# Designing an antibody Fv against a 2Fe-2S ferredoxin-type protein

The target is a 2Fe-2S ferredoxin-type domain-containing protein from Hymenobacteraceae.

Target sequence: MPNLVVQNLANRVVKVAQGQTLLKALQADYIDWMHACGAKGRCTTCRLVVVEGLQHFGPLTESEEKCRAKGRLNDNERLACQCTLTGGDAIGLVPEQTKLPHLTYTD

The site lies mostly in loops, around target M34 to T45, G71 to N74 and Q97 to H102. It also includes K70 in a helix, and R47 and E77 in strands.

Starting Fv: VH: QITLKESGPTLVKPTQTLTLTCTVSGFSLTDYGVHWIRQPPGKALEWLGVIFDDGPKFYNAAFMSRLTITKDNSKNQVVLTMNNMDPVDTATYYCARQSEHGFEFDYWGQGTLVTVSS VL: DIQMTQSPSSLSASVGDRVTITCKASQDIRADIAWYQQKPGKAPKLLIYDADDRATGVPDRFSGSGYGTDFTFTISSLQPEDIATYFCQQADSFPLTFGQGTKLEIK

The predicted pose of the binder on its target:
């Protein structure tokens, strides 16, 4: 079962089940994560910046492809509401722009 | 046919607690987040906070110590509670539906003017 | 907090004129900007989201452009019913913040 490490949330380790989106895994561990469009992949507010292990993610979804085409999602970013971990562990961080005001970040 | 309507007191004394209710129709609170935004007379809009469709809440840090947002999905109601009101909190208060595209608001209530004075 | 600096603060134009309003964000918000129309005593109405996408039912004389920090809102041919205050809103990060507005008058 792959691990996601959220670097700027004090290196919090989250287990991600096969087929589970990163957002669902984060929510299962009671980690608040921004998802303005209700996890429908139409916005980028749930994006994760991937520091390490980008090759371990499942394929881009159609929603992620649309966001990249408009310049709203960078090559090193995935939408937590859309993406899965299929090939191993990853390290990511919460973007500055989508930090939540009631959480403490370690960067 | 999508509507939001704010209801509650229009006059509040300093230090009292404001409670406003947003009643929604034409959509489900389990499908859309609802935000509270206020507009002081002649000034820019101020975002207060949100309750998402699946329940998480986020507040503007400037109001976080005195602000609570709750909802009842079965009653189609979202409730704002704001403690320790002050004359500077005089504003028109809106509830607004979060768009399916992001953190913009595709439907707004009419707003209710809340005056805080002795 | 992201500051949205809007200009001009007021504008007077004739029916049929092209009207341009600008917003500058204090930091990169990609395309996560919305534009609203607010008539006196009324709630705001969403016109533009994602910098250049028109909301449902919004006439095509209203448009937006920009990416990053510099954004423009345009009314291509001003109509009498367009008398209102117009303002931008960044939708990138909490707290959500709004421009001060541009009061548009016709004459």
């Amino acid at each position: 079962m792959p691990n996601l490490v959220v670097q700027n949330l004090a290196n919090r380790v989250v287990k991600v089940a096969q087929g589970q989106t990163l957002l669902k895994a984060l929510q299962a561990d009671y980690i608040d994560w921004m998802h303005a469009c209700g996890a429908k992949g139409r916005c980028t507010t749930c994006r994760l910046v991937v520091v390490e292990g980008l090759q371990h993610f499942g394929p881009l979804t159609e929603s992620e492809e649309k966001c990249r085409a408009k310049g709203r999602l960078n090559d090193n970013e995935r939408l937590a509401c859309q993406c899965t971990l299929t090939g191993g562990d990853a390290i990511g961080l919460v973007p500055e722009q989508t930090k939540l005001p009631h959480l403490t970040y370690t960067d | 046919q999508i509507t939001l309507k704010e209801s509650g007191p229009t006059l509040v004394k300093p230090t009292q607690t404001l409670t406003l209710t947003c009643t929604v129709s034409g959509f489900s609170l389990t499908d859309y987040g609802v935000h509270w935004i206020r507009q002081p007379p002649g000034k820019a809009l101020e975002w207060l906070g949100v309750i998402f469709d699946d329940g998480p809440k986020f507040y503007n840090a400037a109001f976080m110590s005195r602000l609570t947002i709750t909802k009842d999905n079965s009653k189609n109601q979202v409730v704002l509670t704001m403690n320790n009101m002050d004359p500077v909190d005089t504003a028109t208060y809106y509830c607004a539906r979060q768009s399916e595209h992001g953190f913009e608001f595709d439907y707004w209530g009419q707003g209710t003017l809340v005056t805080v004075s002795s | 907090d992201i500051q949205m600096t809007q200009s001009p603060s007021s504008l007077s134009a004739s029916v049929g004129d092209r009207v341009t309003i600008t917003c500058k964000a204090s930091q990169d918000i990609r395309a996560d900007i919305a534009w609203y129309q607010q008539k006196p005593g009324k709630a705001p109405k969403l016109l533009i989201y994602d910098a250049d996408d028109r909301a449902t039912g919004v006439p095509d004389r209203f448009s937006g452009s920009g990416y990053g920090t510099d954004f423009t809102f345009t009314i291509s041919s001003l109509q009498p019913e367009d008398i209102a205050t117009y303002f931008c809103q960044q939708a990138d990060s909490f707290p959500l913040t709004f421009g001060q507005g541009t009061k548009l008058e016709i004459k």

Numbering is sequential along each chain and follows no antibody scheme. All structures and outcomes here reflect how a prediction model sees the interface, and none is a laboratory measurement. Each mutant is compared with the parent sequence, meaning the best design so far. Initially that is the starting Fv, which the prediction cannot place reliably on the target.

## Light-chain CDR-L1

Light-chain R30Y is predicted to be damaging. A flexible, positively charged side chain becomes a neutral aromatic one, but neither version has a dependable pose from which to read contacts.

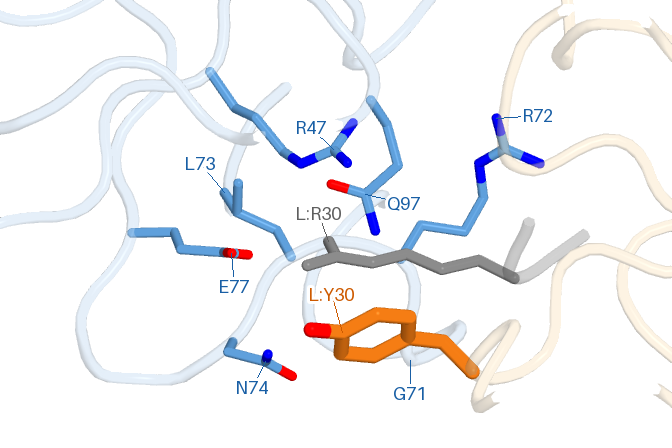
Light-chain R30Y with target R47, R72 and E77, showing the old side chain in gray, the new one in orange and target residues in blue. These views use one predicted model apiece and draw its polar contacts as dashes; only those that persist from model to model count as bonds in the text.

Light-chain R30Q also ranks worse, and the pose remains uncertain. Since an aromatic and a polar replacement both fall behind, arginine's charge or reach may matter here. R30 stays.

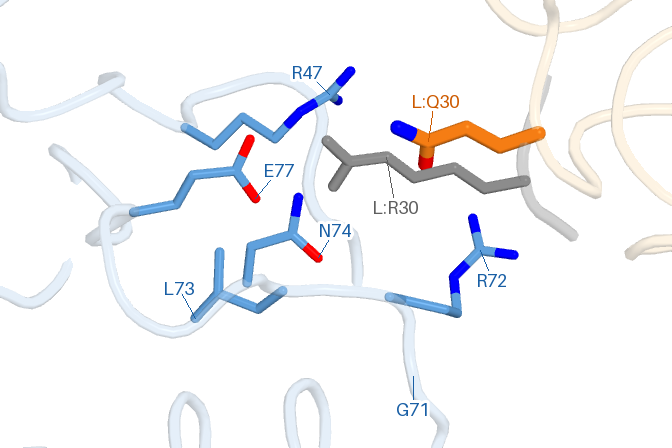
Light-chain R30Q with target R47, R72 and E77.

## The heavy-chain loops and neighboring light-chain positions

Heavy-chain D54E, in CDR-H2, is predicted to be tolerated. Lengthening the acid by one carbon neither changes the ranking appreciably nor settles the pose, and the mutation is not kept.

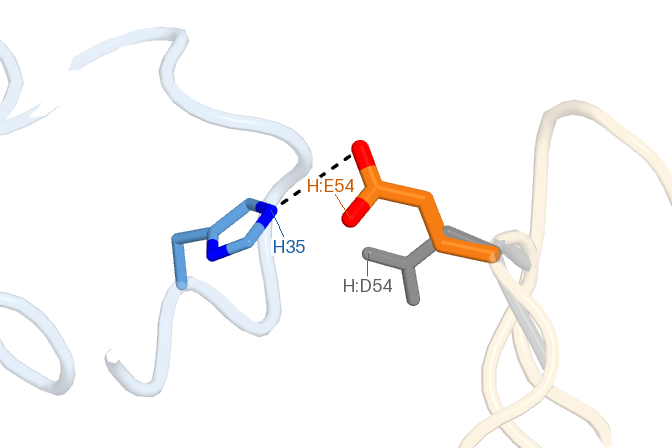
Heavy-chain D54E with target H35, the old binder overlaid on the new pose.

Heavy-chain Q98K and F103M, made together in CDR-H3, come out behind in the prediction. One adds a positive charge and the other removes an aromatic ring. With no trustworthy contacts, the loss cannot be assigned to either.

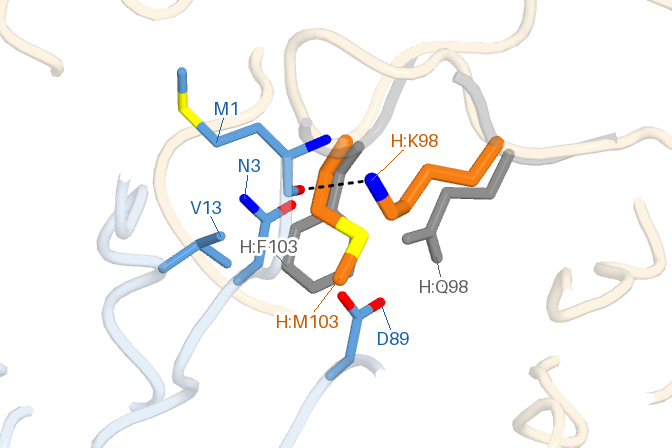
Heavy-chain Q98K and F103M with target M1, N3, V13 and D89, the old binder overlaid on the new pose.

Heavy-chain P56E ranks level with the parent sequence and is not adopted. Replacing proline should loosen CDR-H2 as well as add a charge, but the Fv's placement stays unresolved.

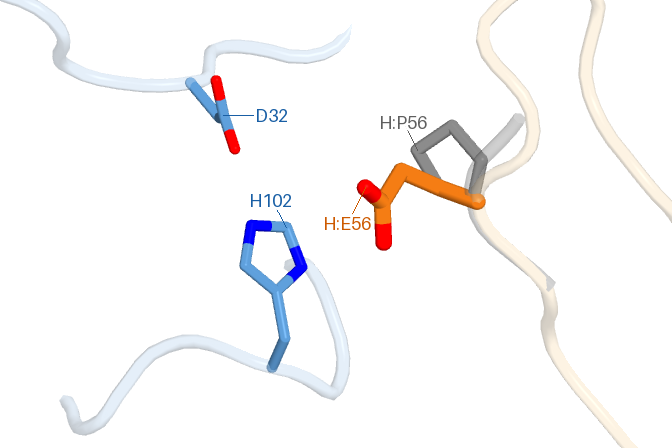
Heavy-chain P56E with target D32 and H102, the old binder overlaid on the new pose.

Heavy-chain Y59K with light-chain A91K is predicted to be tolerated. The pair puts positive charges in CDR-H2 and CDR-L3 without establishing a clear pose, and the parent sequence stands.

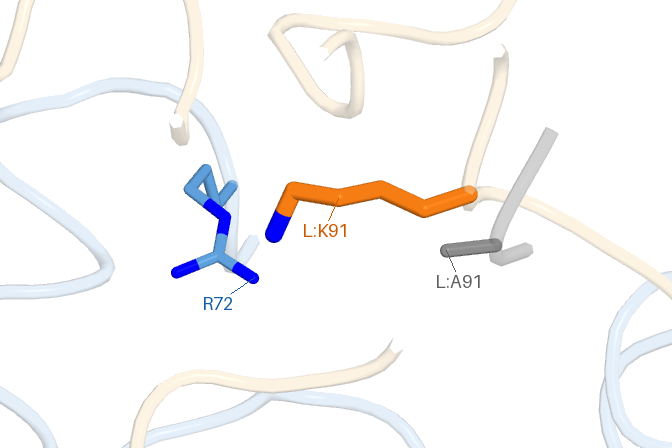
Light-chain A91K with target R72.

Light-chain D32T, in CDR-L1, ranks about the same and is not kept. The aspartate has no reliably modelled partner in the parent sequence, and the neutral threonine makes no consistent contact with the target.

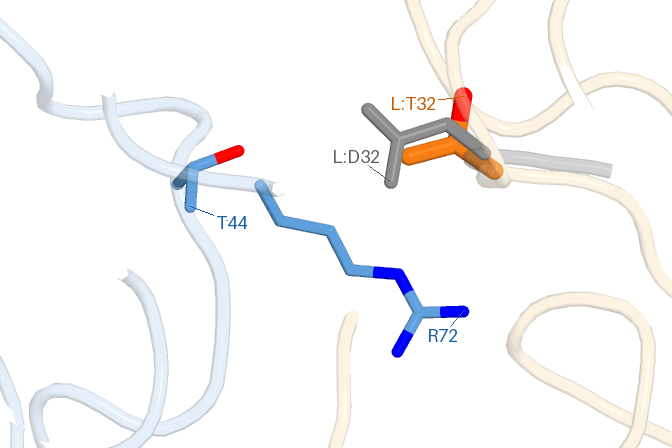
Light-chain D32T with target T44 and R72.

Heavy-chain Q98R is predicted to be damaging. No dependable contacts explain this, although together with the earlier lysine-containing pair it suggests that a long, positive side chain suits this position poorly.

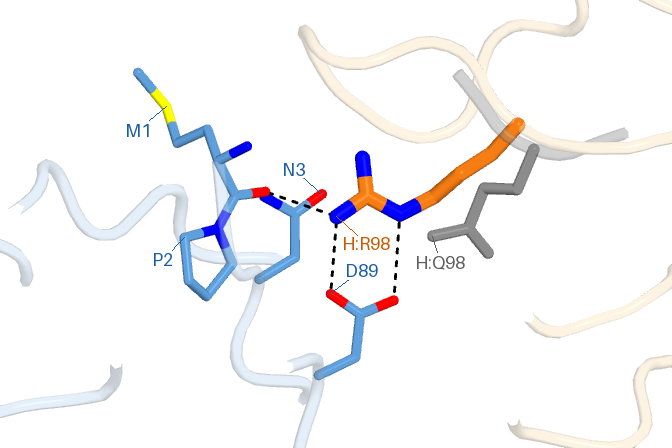
Heavy-chain Q98R with target M1, P2, N3 and D89, the old binder overlaid on the new pose.

Heavy-chain Q98T comes out even, with the pose still in doubt. Threonine is neutral and polar like glutamine, which may be why it fares better than arginine. Q98 remains.

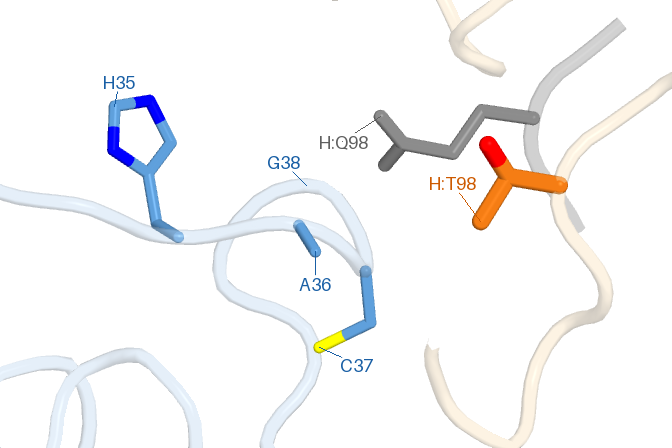
Heavy-chain Q98T with target H35, A36, C37 and G38.

## CDR-L2, the end of CDR-H2 and CDR-L1

Light-chain D53E, in CDR-L2, ranks worse. The charge is unchanged, so side-chain length or loop geometry is the likelier cause, though neither pose is firm enough to check.

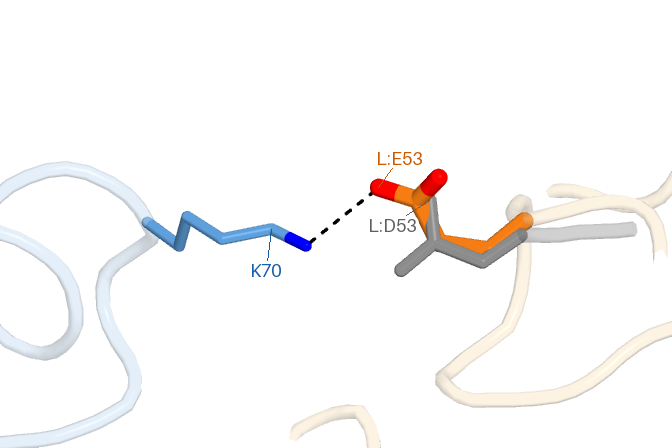
Light-chain D53E with target K70.

Heavy-chain Y59E is predicted to be tolerated but brings no gain. Exchanging this CDR-H2 ring for an acid leaves the interface undefined.

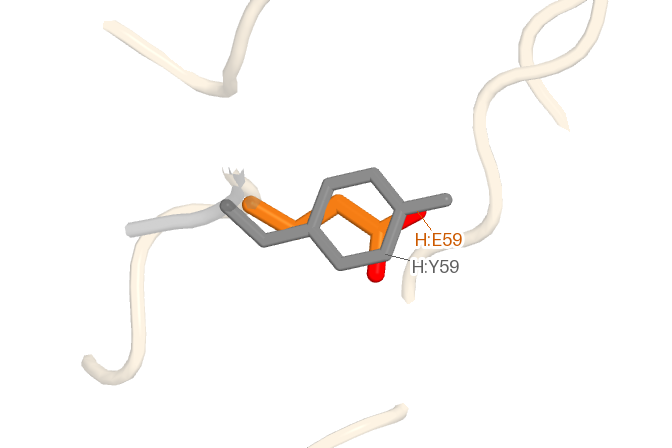
Heavy-chain Y59E, the old binder overlaid on the new pose, with no target residue near enough to draw.

Heavy-chain Y59T likewise leaves the ranking about where it is, again without a settled pose. The position accepts an acid, a small polar residue and, in a pair, a base, so it probably contributes little in this background. Y59 stays.

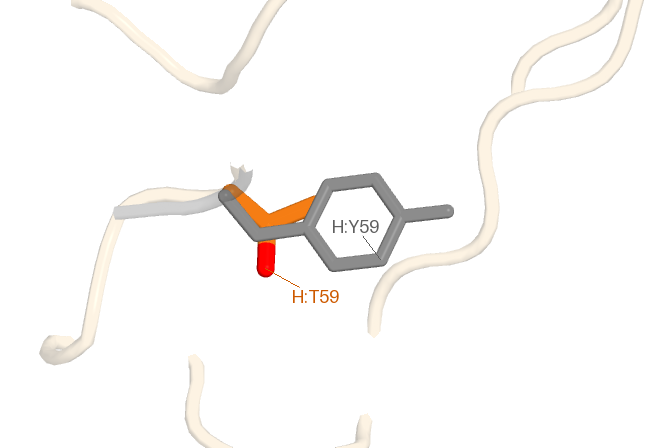
Heavy-chain Y59T, the old binder overlaid on the new pose, with no target residue in drawing range.

Heavy-chain F58L comes out behind in the prediction. Leucine is still hydrophobic, so the size or flat face of the ring may count, but there are no reliable contacts to confirm it.

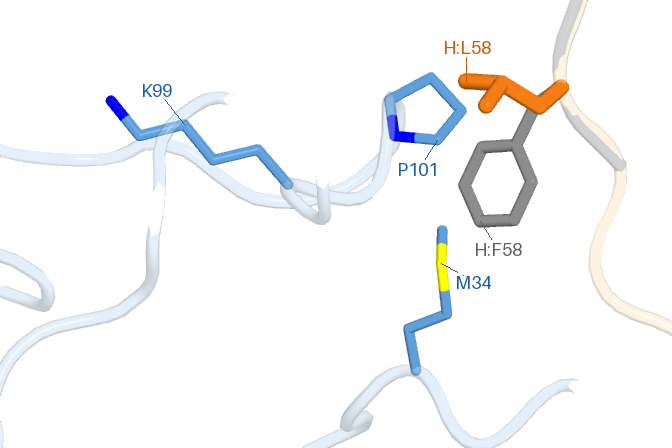
Heavy-chain F58L with target M34, K99 and P101, the old binder overlaid on the new pose.

Light-chain A31Q is predicted to be damaging. A longer, polar side chain may be hard to accommodate in this part of CDR-L1, although the uncertain poses cannot show that. The parent sequence is still the starting Fv.

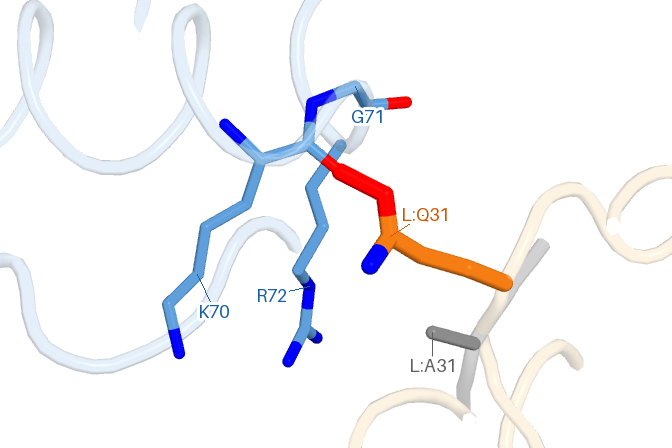
Light-chain A31Q with target K70, G71 and R72.

## Heavy-chain CDR-H2 positions 52 and 53

Heavy-chain D53H is predicted to be advantageous and enters the parent sequence. The Fv can now be placed, with the histidine brushing target H35 and A36. Such light contact is only a partial explanation, and removing the negative charge may matter as much as adding the ring.

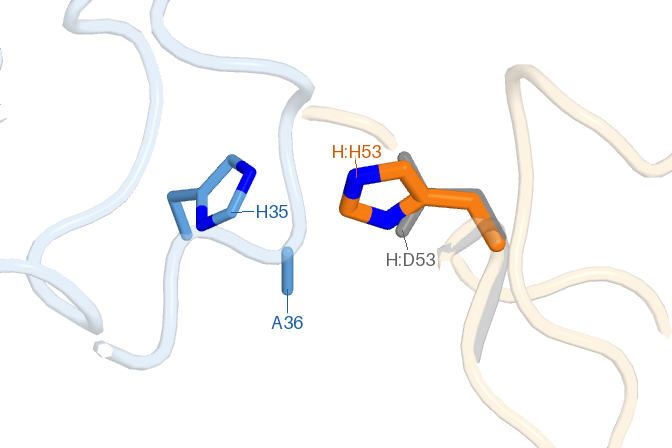
Heavy-chain D53H with target H35 and A36, the old binder overlaid on the new pose.

Heavy-chain F52I ranks better and is carried forward. The phenylalanine only grazes target M34, and the isoleucine has no stable contact at all. Nearby, however, heavy-chain F58 now rests against target M34 and L100. The benefit may therefore be indirect, with the smaller residue letting another ring reach this hydrophobic patch.

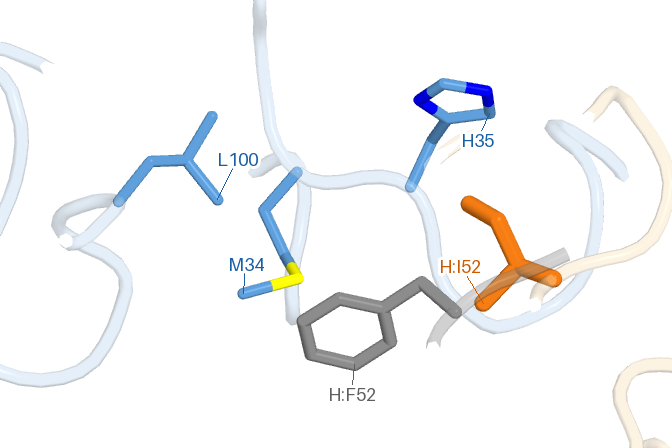
Heavy-chain F52I with target M34, H35 and L100.

## CDR-H3, CDR-L3 and CDR-H2

Heavy-chain F103L with light-chain D92F comes out far ahead in the prediction, and both join the parent sequence. Heavy-chain F103 lies against target M34, A36 and T45, whereas the leucine meets A36 and C43. Light-chain D92 scarcely reaches target R47 and Q97, while the phenylalanine packs against both, plausibly because their long side chains offer surface to a ring.

The surroundings shift too. Heavy-chain I52 gains contact with target A36, heavy-chain H53 hydrogen-bonds to the backbone of target G38, and light-chain D32 settles against target R72. Heavy-chain D54 loses a hydrogen bond to target H35, and heavy-chain E100 loses a salt bridge to target R42. Improved fit seems to outweigh these polar losses, but neither mutation can be credited alone.

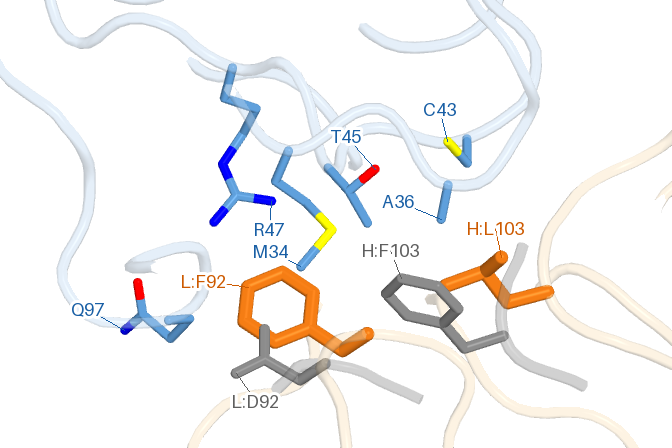
Heavy-chain F103L and light-chain D92F with target M34, A36, C43, T45, R47 and Q97.

Heavy-chain I52F, which restores the starting residue, ranks better and is kept. The isoleucine by now contacts target H35 and A36, and the phenylalanine instead covers M34 and A36. Heavy-chain H53 leaves target G38 to pack against and hydrogen-bond with target H35. Heavy-chain P56 meets target H102, while heavy-chain L103 loses contact with target A36. The preference at position 52 has thus reversed, probably because the two intervening mutations change how the ring is presented to the target.

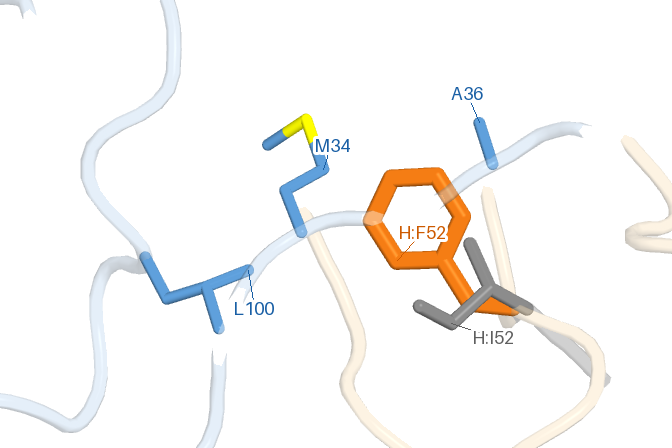
Heavy-chain I52F with target M34, A36 and L100, the old binder overlaid on the new pose.

## The whole interface

The best design carries heavy-chain D53H and F103L and light-chain D92F. It ranks far better than the starting Fv, and its interface is predicted with confidence.

Final Fv: VH: QITLKESGPTLVKPTQTLTLTCTVSGFSLTDYGVHWIRQPPGKALEWLGVIFHDGPKFYNAAFMSRLTITKDNSKNQVVLTMNNMDPVDTATYYCARQSEHGLEFDYWGQGTLVTVSS VL: DIQMTQSPSSLSASVGDRVTITCKASQDIRADIAWYQQKPGKAPKLLIYDADDRATGVPDRFSGSGYGTDFTFTISSLQPEDIATYFCQQAFSFPLTFGQGTKLEIK

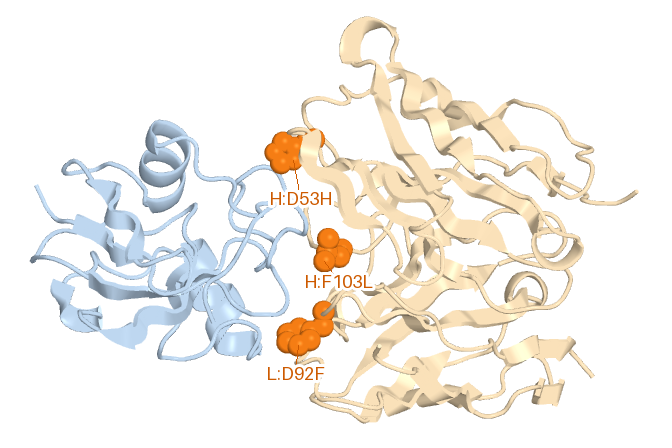
The final complex, with the target in pale blue, the Fv in pale orange and side chains that differ from the start as orange spheres.

## What the target asks of a binder

Around target M34 to T45, the predictions favor rings and hydrophobic side chains supported by neutral hydrogen bonding. Heavy-chain F52 and light-chain F94 lie against target M34, heavy-chain H53 pairs with target H35, and heavy-chain L103 rests on target T45. Heavy-chain Q98 hydrogen-bonds to the backbone of target A36, which fits a preference for an uncharged, polar residue. Rings also cover the loop near the target's C-terminus, with light-chain F92 on target Q97, and heavy-chain F58 and P56 on target P101 and H102 respectively.

At target K70 and R72, the predictions favor short acids. Light-chain D52 and D53 form salt bridges with K70, and light-chain D32 and D50 with R72, although D32 is replaceable in the starting background. Light-chain A31 sits against target R72, and light-chain framework residue Y67 hydrogen-bonds to the backbone of target G71. Light-chain R30 reaches both target E77 and the backbone of R72, which may explain why arginine is preferred despite the like charge of target R47 nearby.

The changes to avoid are tyrosine or glutamine at light-chain 30, glutamine at light-chain 31, a longer acid at light-chain 53, leucine at heavy-chain 58 and a long positive side chain at heavy-chain 98. These cautions all come from a background with an uncertain pose. As heavy-chain 52 shows, the side chain that the predictions favor can change once other loops do.